# A nanobody on the Rrp5 protein of Bacillota: questions at the interface

## The surface being covered

The nanobody covers a face of the target built from several helices and the loop that joins two of them. Small and greasy residues line much of it, with lysines and glutamates scattered between. The target is the rRNA biogenesis protein Rrp5 from Bacillota, possibly one domain of it. Both the structures and the changes in binding described here are a model's predictions; nobody has observed them in an experiment.

Target: MKATLQVARDLRKLADSIEALAKEQQVDGAEVVTKNKKPSFKEVRGALAALSQSGKQKEVKELITGFGAKKLSDIPEDKYAEILEKAGEI

Starting nanobody: QVQLQESGGGLVQAGGSLRLSCAASGTPAYIRDAGWYRQAPGKERELVAGIDIDSNTNYADSVKGRFTISRDNAKNTVYLQMNSLKPEDTAVYYCAVRLLLLGPRYEYRDYWGQGTQVTVSS

Predicted structure:
Amino acid sequence: MKATLQVARDLRKLADSIEALAKEQQVDGAEVVTKNKKPSFKEVRGALAALSQSGKQKEVKELITGFGAKKLSDIPEDKYAEILEKAGEI
Amino acid sequence: QVQLQESGGGLVQAGGSLRLSCAASGTPAYIRDAGWYRQAPGKERELVAGIDIDSNTNYADSVKGRFTISRDNAKNTVYLQMNSLKPEDTAVYYCAVRLLLLGPRYEYRDYWGQGTQVTVSS
Repeated sequence: MKATLQVARDLRKLADSIEALAKEQQVDGAEVVTKNKKPSFKEVRGALAALSQSGKQKEVKELITGFGAKKLSDIPEDKYAEILEKAGEI
Repeated sequence: QVQLQESGGGLVQAGGSLRLSCAASGTPAYIRDAGWYRQAPGKERELVAGIDIDSNTNYADSVKGRFTISRDNAKNTVYLQMNSLKPEDTAVYYCAVRLLLLGPRYEYRDYWGQGTQVTVSS
């Protein structure tokens, strides 16, 4: 029941965001880009898990160990942006 | 450059089933949240089903028990399984996704698919 309410709220935000983006592209032609947004643990974990599941498990492990860690939860939050940048190269 | 590919629509008789797919490709990306919307002629677009980052789901009352949203993160794909279809389900169905694009300039981008027609005949 809580999960169902949370999804409904998130989907309303998604619909509003997409409609605003479509109007901006038609009027200004610009994409929404958020360079300064801090990535959350859930976002980084999800992105790395998806890469691992797509067949890049070795590359994901090497990326994490390159930060001196055995798992993502050992990496400080201020490194998450760098992780996402490097993940796009594997 | 990200591309959304919607597929799986078409013509089906009442009582039948269809499975819609929405796949993100082109640039390394991660789907954070997604939803399926539909718009019938002369009506406003409505939310049909959604799935969040934790895979929690929500459905419009009109499709509860008949439609199932799911995701395959390895394939960057979101699905809508539509069972027990009715003529009232006839509409253009749109995938909507909130992406995290990976790379030297990672970015957050929300994206709206081009739509796929579903027609349910009696």

Numbering runs straight along each chain as shown, not by an antibody scheme. In the starting model, CDR1 and CDR2 of the binder sit over the target's K42, E43, G46 and A47. The long CDR3 reaches the target's loop from E31 to P39 and the helix carrying A81, L84 and E85. Each round edits the best design so far, and an edited design is carried forward only if it is predicted to bind better.

## CDR1 and CDR3 around E43

Q: Is the effect of R32S on affinity positive, negative, or null?

A: Negative, by prediction, and the drop is large; the starting design stays. The binder's R32, in CDR1, forms a salt bridge with the target's E43, though it also sits near K37, another positive charge. S32 keeps only a hydrogen bond to E43. Losing the charge pairing probably costs more than leaving K37 behind gains.

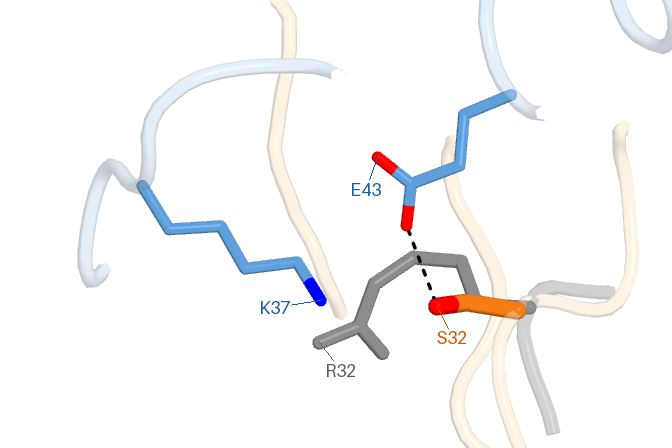
R32S beside the target's K37 and E43, with the old side chain gray, the new one orange and the target's residues blue. Here and below, any dashes link polar atoms that lie close in one sampled model; the text follows the consensus of the predictions, so the two can differ.

Q: Is the Y30F/D33N/E107S/D110T variant a weaker or stronger partner for the target?

A: Stronger, it appears from the model, and it becomes the best design so far. In CDR1, F30 keeps Y30's contacts with G46 and A47, while N33 touches the target as lightly as D33 did. In CDR3, S107 gives up E107's contact with V33, and T110 trades a hydrogen bond to S17 for one to E24, plus contact with L21. Removing an acid near E24 may help, but the four edits came together and none can be credited.

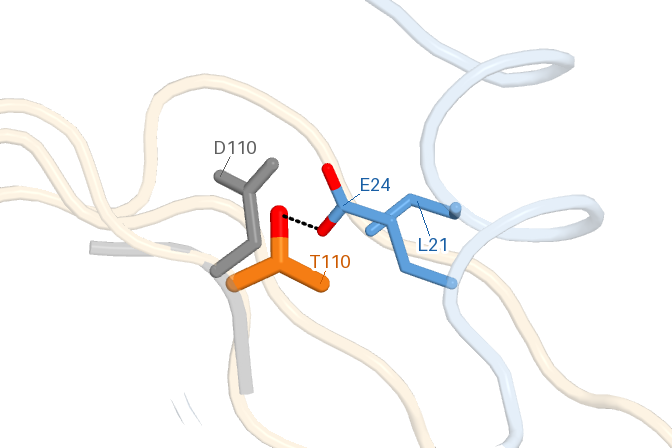
D110T near the target's L21 and E24, with the old binder laid onto the new pose.

Q: Is P28K/F30Y/R32L/Y108T expected to be affinity-enhancing or affinity-reducing?

A: Expected to be reducing, strongly, so the best design so far is unchanged. K28 hydrogen-bonds to the backbone of G88, and Y30 moves to A50. L32 still rests on E43 but cannot form R32's salt bridge. In CDR3, Y108 had lain against K37 and E43 and hydrogen-bonded to E43; T108 makes only glancing contacts. The lost polar and charged links to E43 are a likely part of the cost, though the edits are not separated.

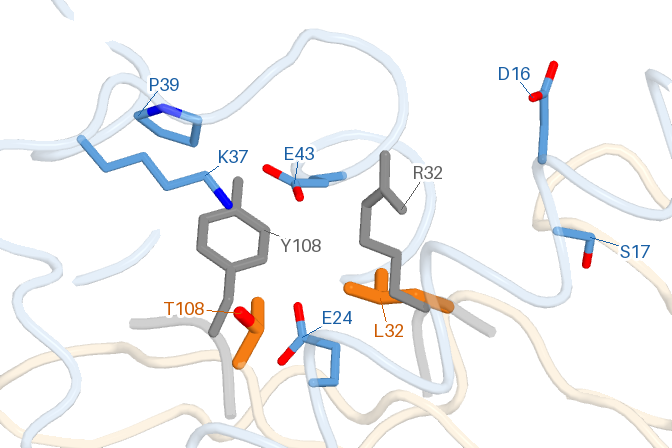
R32L and Y108T, with the target's D16, S17, E24, K37, P39 and E43.

Q: Is the effect of F30W/D54W/T57I/Y106M on affinity positive, negative, or null?

A: Negative in the prediction, and heavily so; the edits are dropped. Beforehand, F30 covers G46 and A47, D54 in CDR2 pairs its charge with K42, and Y106 in CDR3 lies across P39, A81, L84 and E85. T57 has no lasting contact. The model cannot settle on a placement for the variant, so there are no reliable new contacts from which to explain the loss.

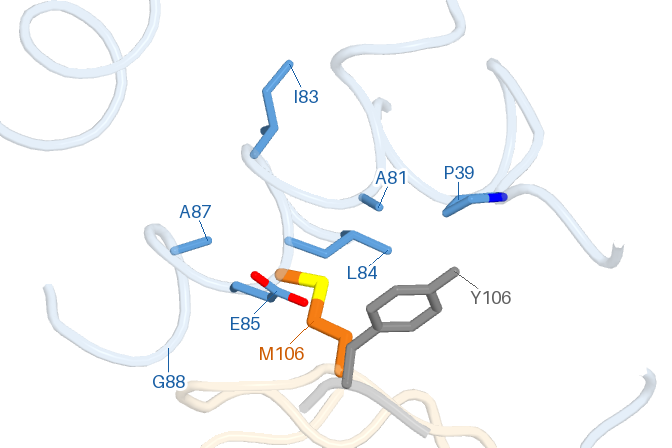
Y106M near the target's P39, A81, I83, L84, E85, A87 and G88, with the variant laid onto the earlier design's pose.

## The edge of CDR1 and the middle of CDR3

Q: Is the P28K variant a weaker or stronger partner for the target?

A: Apparently neither, according to the model, and the best design so far keeps P28. This CDR1 residue sits against the target's G88. K28 holds that contact and adds a hydrogen bond to the backbone of I90. The extra bond brings no predicted gain, perhaps because a long, flexible lysine gives up some freedom to make it.

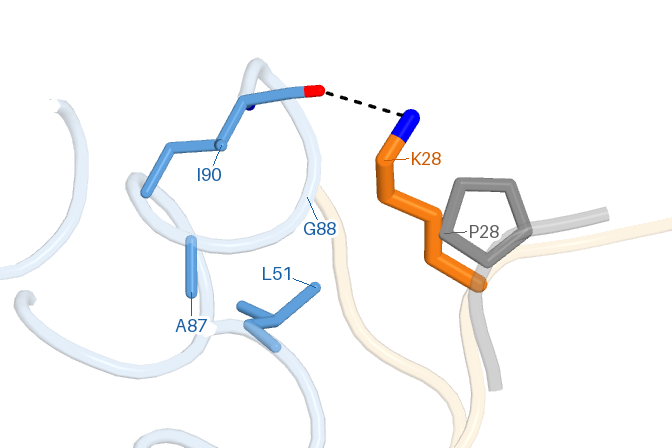
P28K near the target's L51, A87, G88 and I90.

Q: Is R105P expected to be affinity-enhancing or affinity-reducing?

A: Expected to be enhancing, and P105 is carried forward. Position 105, in CDR3, only grazes the target's E85 before and after, so its own contacts do not explain the gain. Elsewhere, the binder's R98 gains a salt bridge with E24 and contact with L21, and N58 reaches L14. Against that, G103 loses a backbone hydrogen bond with L84, and W112 leaves L21. The cause stays open.

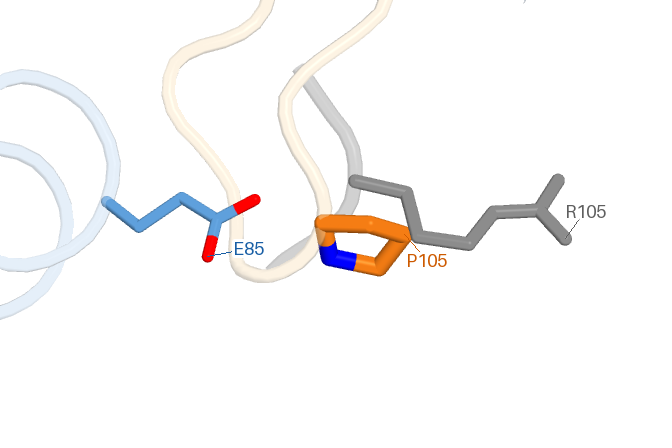
R105P beside the target's E85.

## CDR2 over K42 and E43

Q: Is the effect of I53D on affinity positive, negative, or null?

A: Negative, the model predicts, and by a wide margin; I53 stays. In CDR2, I53 rests against the target's K42 and E43. D53 loses that contact and brings a negative charge close to E43's, a likely source of repulsion. The pose shifts too: P28 moves from G88 to A50 and L51, and F30 gives up A47 for E43.

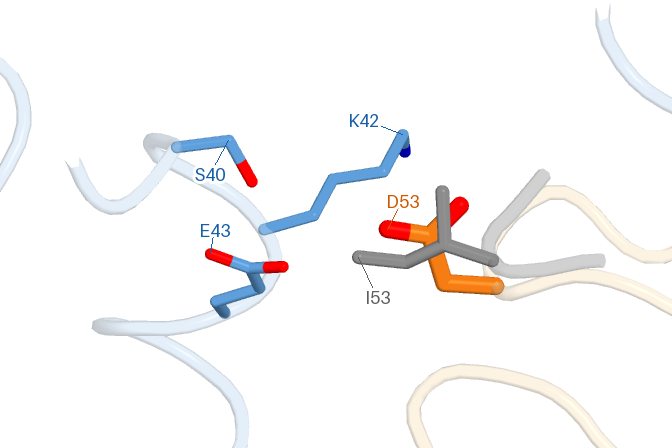
I53D near the target's S40, K42 and E43, with the old binder laid onto the new pose.

Q: Is the F30W/I53G/L100V/Y111W variant a weaker or stronger partner for the target?

A: Weaker, it appears, and by a large predicted margin, so none of these edits is kept. F30 had covered G46 and A47, I53 had covered K42 and E43, and L100 in CDR3 had sat against E43 and L84. Y111 had merely brushed A30. The model again finds no dependable placement, so the contacts cannot say which edit does the harm.

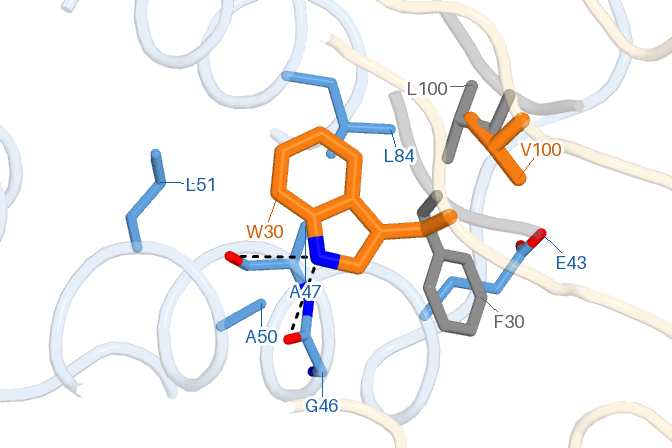
F30W and L100V near the target's E43, G46, A47, A50, L51 and L84.

## The helix around L14 and L21

Q: Is R98L expected to be affinity-enhancing or affinity-reducing?

A: Expected to be neither, so R98 remains. In CDR3, R98 touches L21 and E24 and forms a salt bridge with E24. L98 keeps only L21. As the pose shifts, T110 also loses its hydrogen bond to E24, N58 leaves L14, and L47 moves from I18 to L11. A greasy leucine suits L21, which may offset the lost charge pairing.

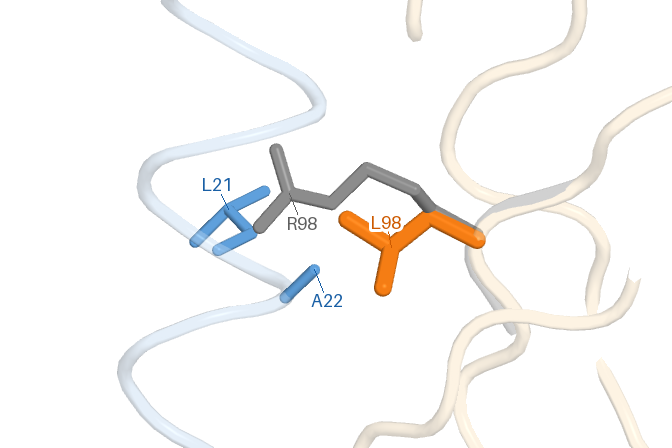
R98L near the target's L21 and A22, with the old binder laid onto the new pose.

Q: Is the effect of G50L on affinity positive, negative, or null?

A: Null, as far as the model can tell, and G50 stays. This CDR2 glycine only brushes the target's I18, whereas L50 makes a greasy contact with L14. In exchange, L47 leaves I18, R98 leaves L21 and W112 leaves Q25. The new contact and the lost ones seem to cancel out.

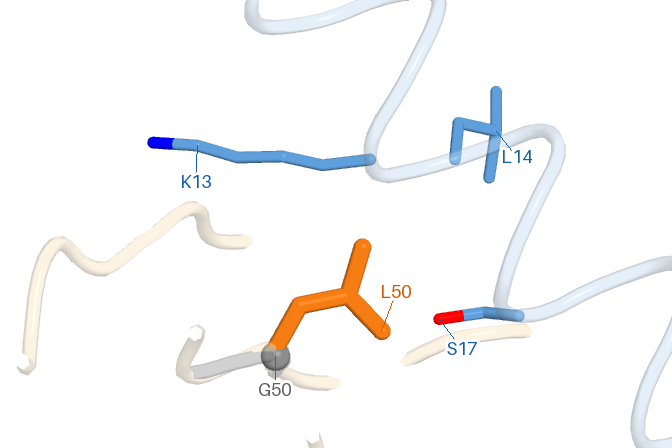
G50L near the target's K13, L14 and S17, with the old binder laid onto the new pose.

## Across all three loops

Q: Is the G50K/D54V/T57S/Y111F variant a weaker or stronger partner for the target?

A: Weaker, it appears from the prediction, and the best design so far stands. In CDR2, D54 has a salt bridge with K42; V54 still touches K42 but carries no charge to pair with it. That is a plausible part of the loss. K50, S57 and F111 make no lasting contacts where their predecessors made slight ones. With four edits and a shifted pose, the blame cannot be assigned.

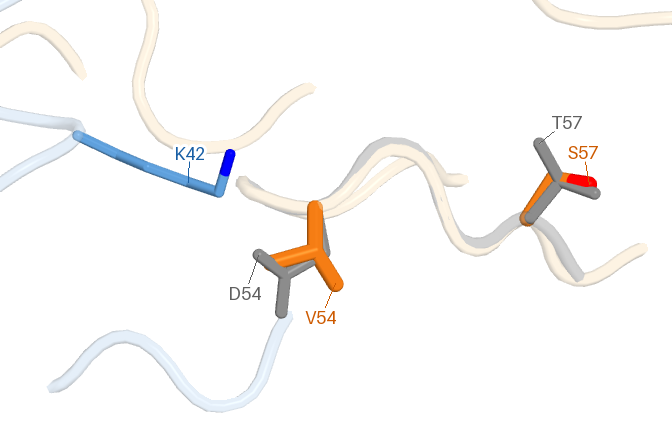
D54V and T57S near the target's K42, with the old binder laid onto the new pose.

Q: Is P28G/R32G/G50L/R109T expected to be affinity-enhancing or affinity-reducing?

A: Expected to be reducing, by a large amount, and all four are dropped. G28 loses P28's contact with G88, and G32 loses R32's salt bridge with E43. L50 only skims L11 and A15. In CDR3, R109 had a salt bridge with E31, while T109 hydrogen-bonds to the backbone of V32. New salt bridges from D52 to K42 and D54 to R45 do not rescue the design. Two lost charge pairs may matter, but the edits are not isolated.

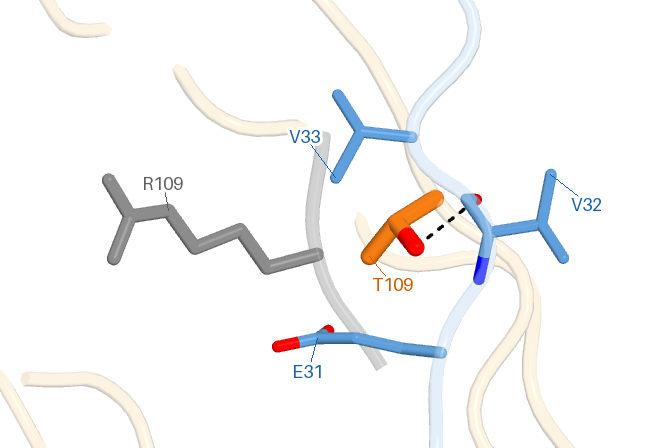
R109T near the target's E31, V32 and V33.

## The CDR1 side chains and their neighbours

Q: Is the effect of F30H on affinity positive, negative, or null?

A: Negative, and strongly so in the model's view; F30 stays. The phenylalanine covers G46 and A47, while H30 keeps only G46. Histidine is more polar, which probably suits this small, greasy patch less well. Around it, P28 swaps G88 for A50 and L51, and R98 loses L21.

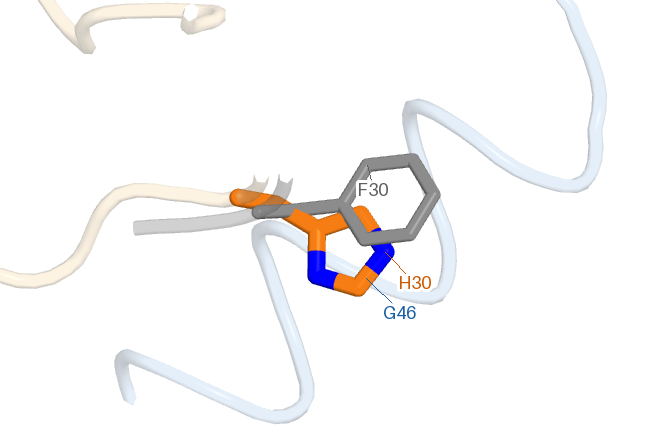
F30H beside the target's G46, with the old binder laid onto the new pose.

Q: Is the R32S/A34G/I53D/R98L variant a weaker or stronger partner for the target?

A: Stronger, it appears by prediction, and it becomes the best design so far. S32 hydrogen-bonds to E43 and rests against it, replacing R32's salt bridge. D53 hydrogen-bonds to S40 and touches K42 and E43, despite its charge lying near E43's. L98 grazes L21 and K37, and G34, like A34, has no lasting contact. R32S and I53D each looked much worse alone, and R98L neutral, so the benefit seems to depend on the combination. The contacts do not settle why.

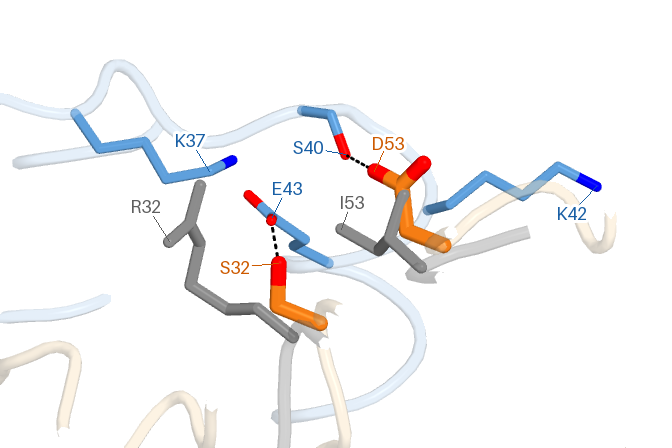
R32S and I53D near the target's K37, S40, K42 and E43.

Q: Is F30L/D54T/G103Y/P105F expected to be affinity-enhancing or affinity-reducing?

A: Expected to be reducing, again by a large margin, so nothing is carried forward. L30 keeps G46 and A47 but loses F30's reach to K42 and E43. T54 loses the salt bridge with K42. In CDR3, Y103 gains L51 and G88, while F105 finds no lasting contact. The missing charge pair is one likely cost, though the edits cannot be told apart.

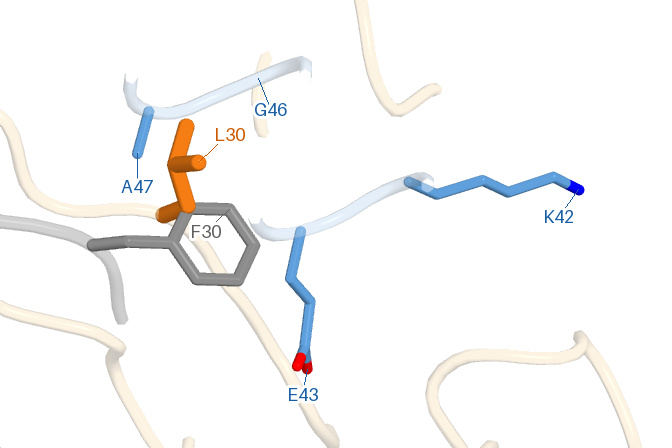
F30L near the target's K42, E43, G46 and A47.

Q: Is the effect of F30N/D53Q/N58Y/Y108I on affinity positive, negative, or null?

A: Negative, the model expects, and severely; the best design so far holds. N30 loses all of F30's contacts. Q53 keeps D53's hydrogen bond to S40 and its touch on K42 and E43, and Y58 gains L14 and A15. I108 keeps K37 and gains a backbone hydrogen bond with T34, but loses Y108's contacts with E43. Putting polar asparagine in place of a greasy aromatic probably hurts, though its share is unknown.

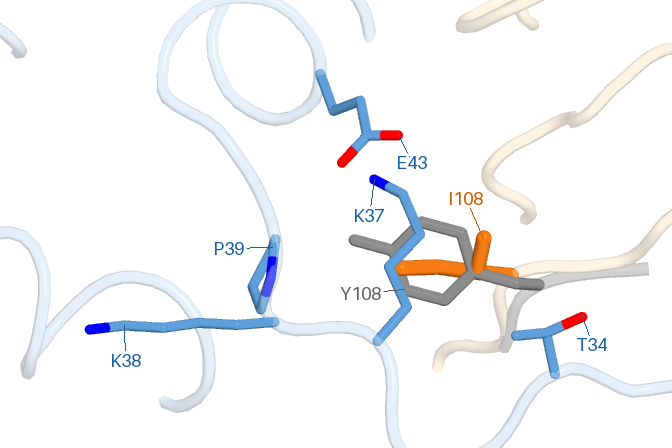
Y108I near the target's T34, K37, K38, P39 and E43.

Q: Is the G34L variant a weaker or stronger partner for the target?

A: Weaker, it appears, with a large predicted loss, and G34 is kept. Neither residue makes lasting contact with the target, so the effect must be indirect. The pose shifts, F30 loses A47, and D53 loses K42. Leucine's bulk probably disturbs its neighbours in CDR1 and CDR2.

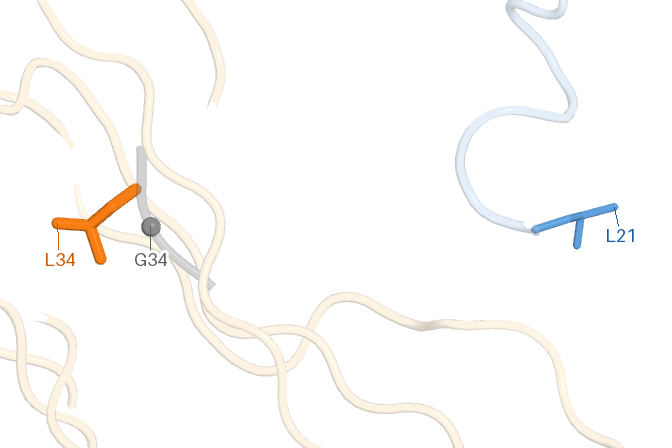
G34L near the target's L21.

## What this target wants from a binder

The best design overall is the one carrying R32S/A34G/I53D/R98L on top of the earlier gains. It is predicted to bind far more strongly than the starting nanobody.

Final nanobody: QVQLQESGGGLVQAGGSLRLSCAASGTPAFISNGGWYRQAPGKERELVAGIDDDSNTNYADSVKGRFTISRDNAKNTVYLQMNSLKPEDTAVYYCAVLLLLLGPPYSYRTYWGQGTQVTVSS

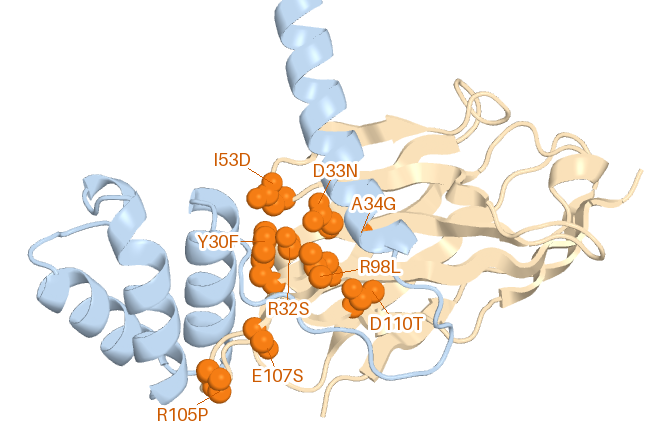
The whole final complex, with the target pale blue, the binder pale orange and the side chains that differ from the start shown as orange spheres.

At position 30, the predictions favor phenylalanine over the target's K42, E43, G46 and A47. Histidine fails there alone; tyrosine, tryptophan, leucine and asparagine appear only in failing groups. Position 34 wants a small residue: alanine and glycine both occur in favored designs, while leucine alone is costly.

Positions 32 and 53 are best chosen together. Serine and aspartate do well as part of a larger combination, yet each does badly when introduced alone beside the older partner. An acid at 54 is the sensible choice opposite K42, since tryptophan, valine and threonine all came in losing groups, though never alone.

In CDR3, the predictions favor keeping Y106 across P39, A81, L84 and E85, and Y108 against K37 and E43. Their replacements were tested only in groups. L100 and L102 supply greasy contacts to A47, L51 and L84. Proline at 105 helps by itself, for reasons the contacts leave open.

Some positions look forgiving: lysine at 28, leucine at 50 and leucine at 98 each changed little alone. What the predictions advise against is bulk at 34, a polar side chain at 30, and giving up the charge pairing with K42. They also caution against judging an edit by its new contacts alone, since several losing designs gained some.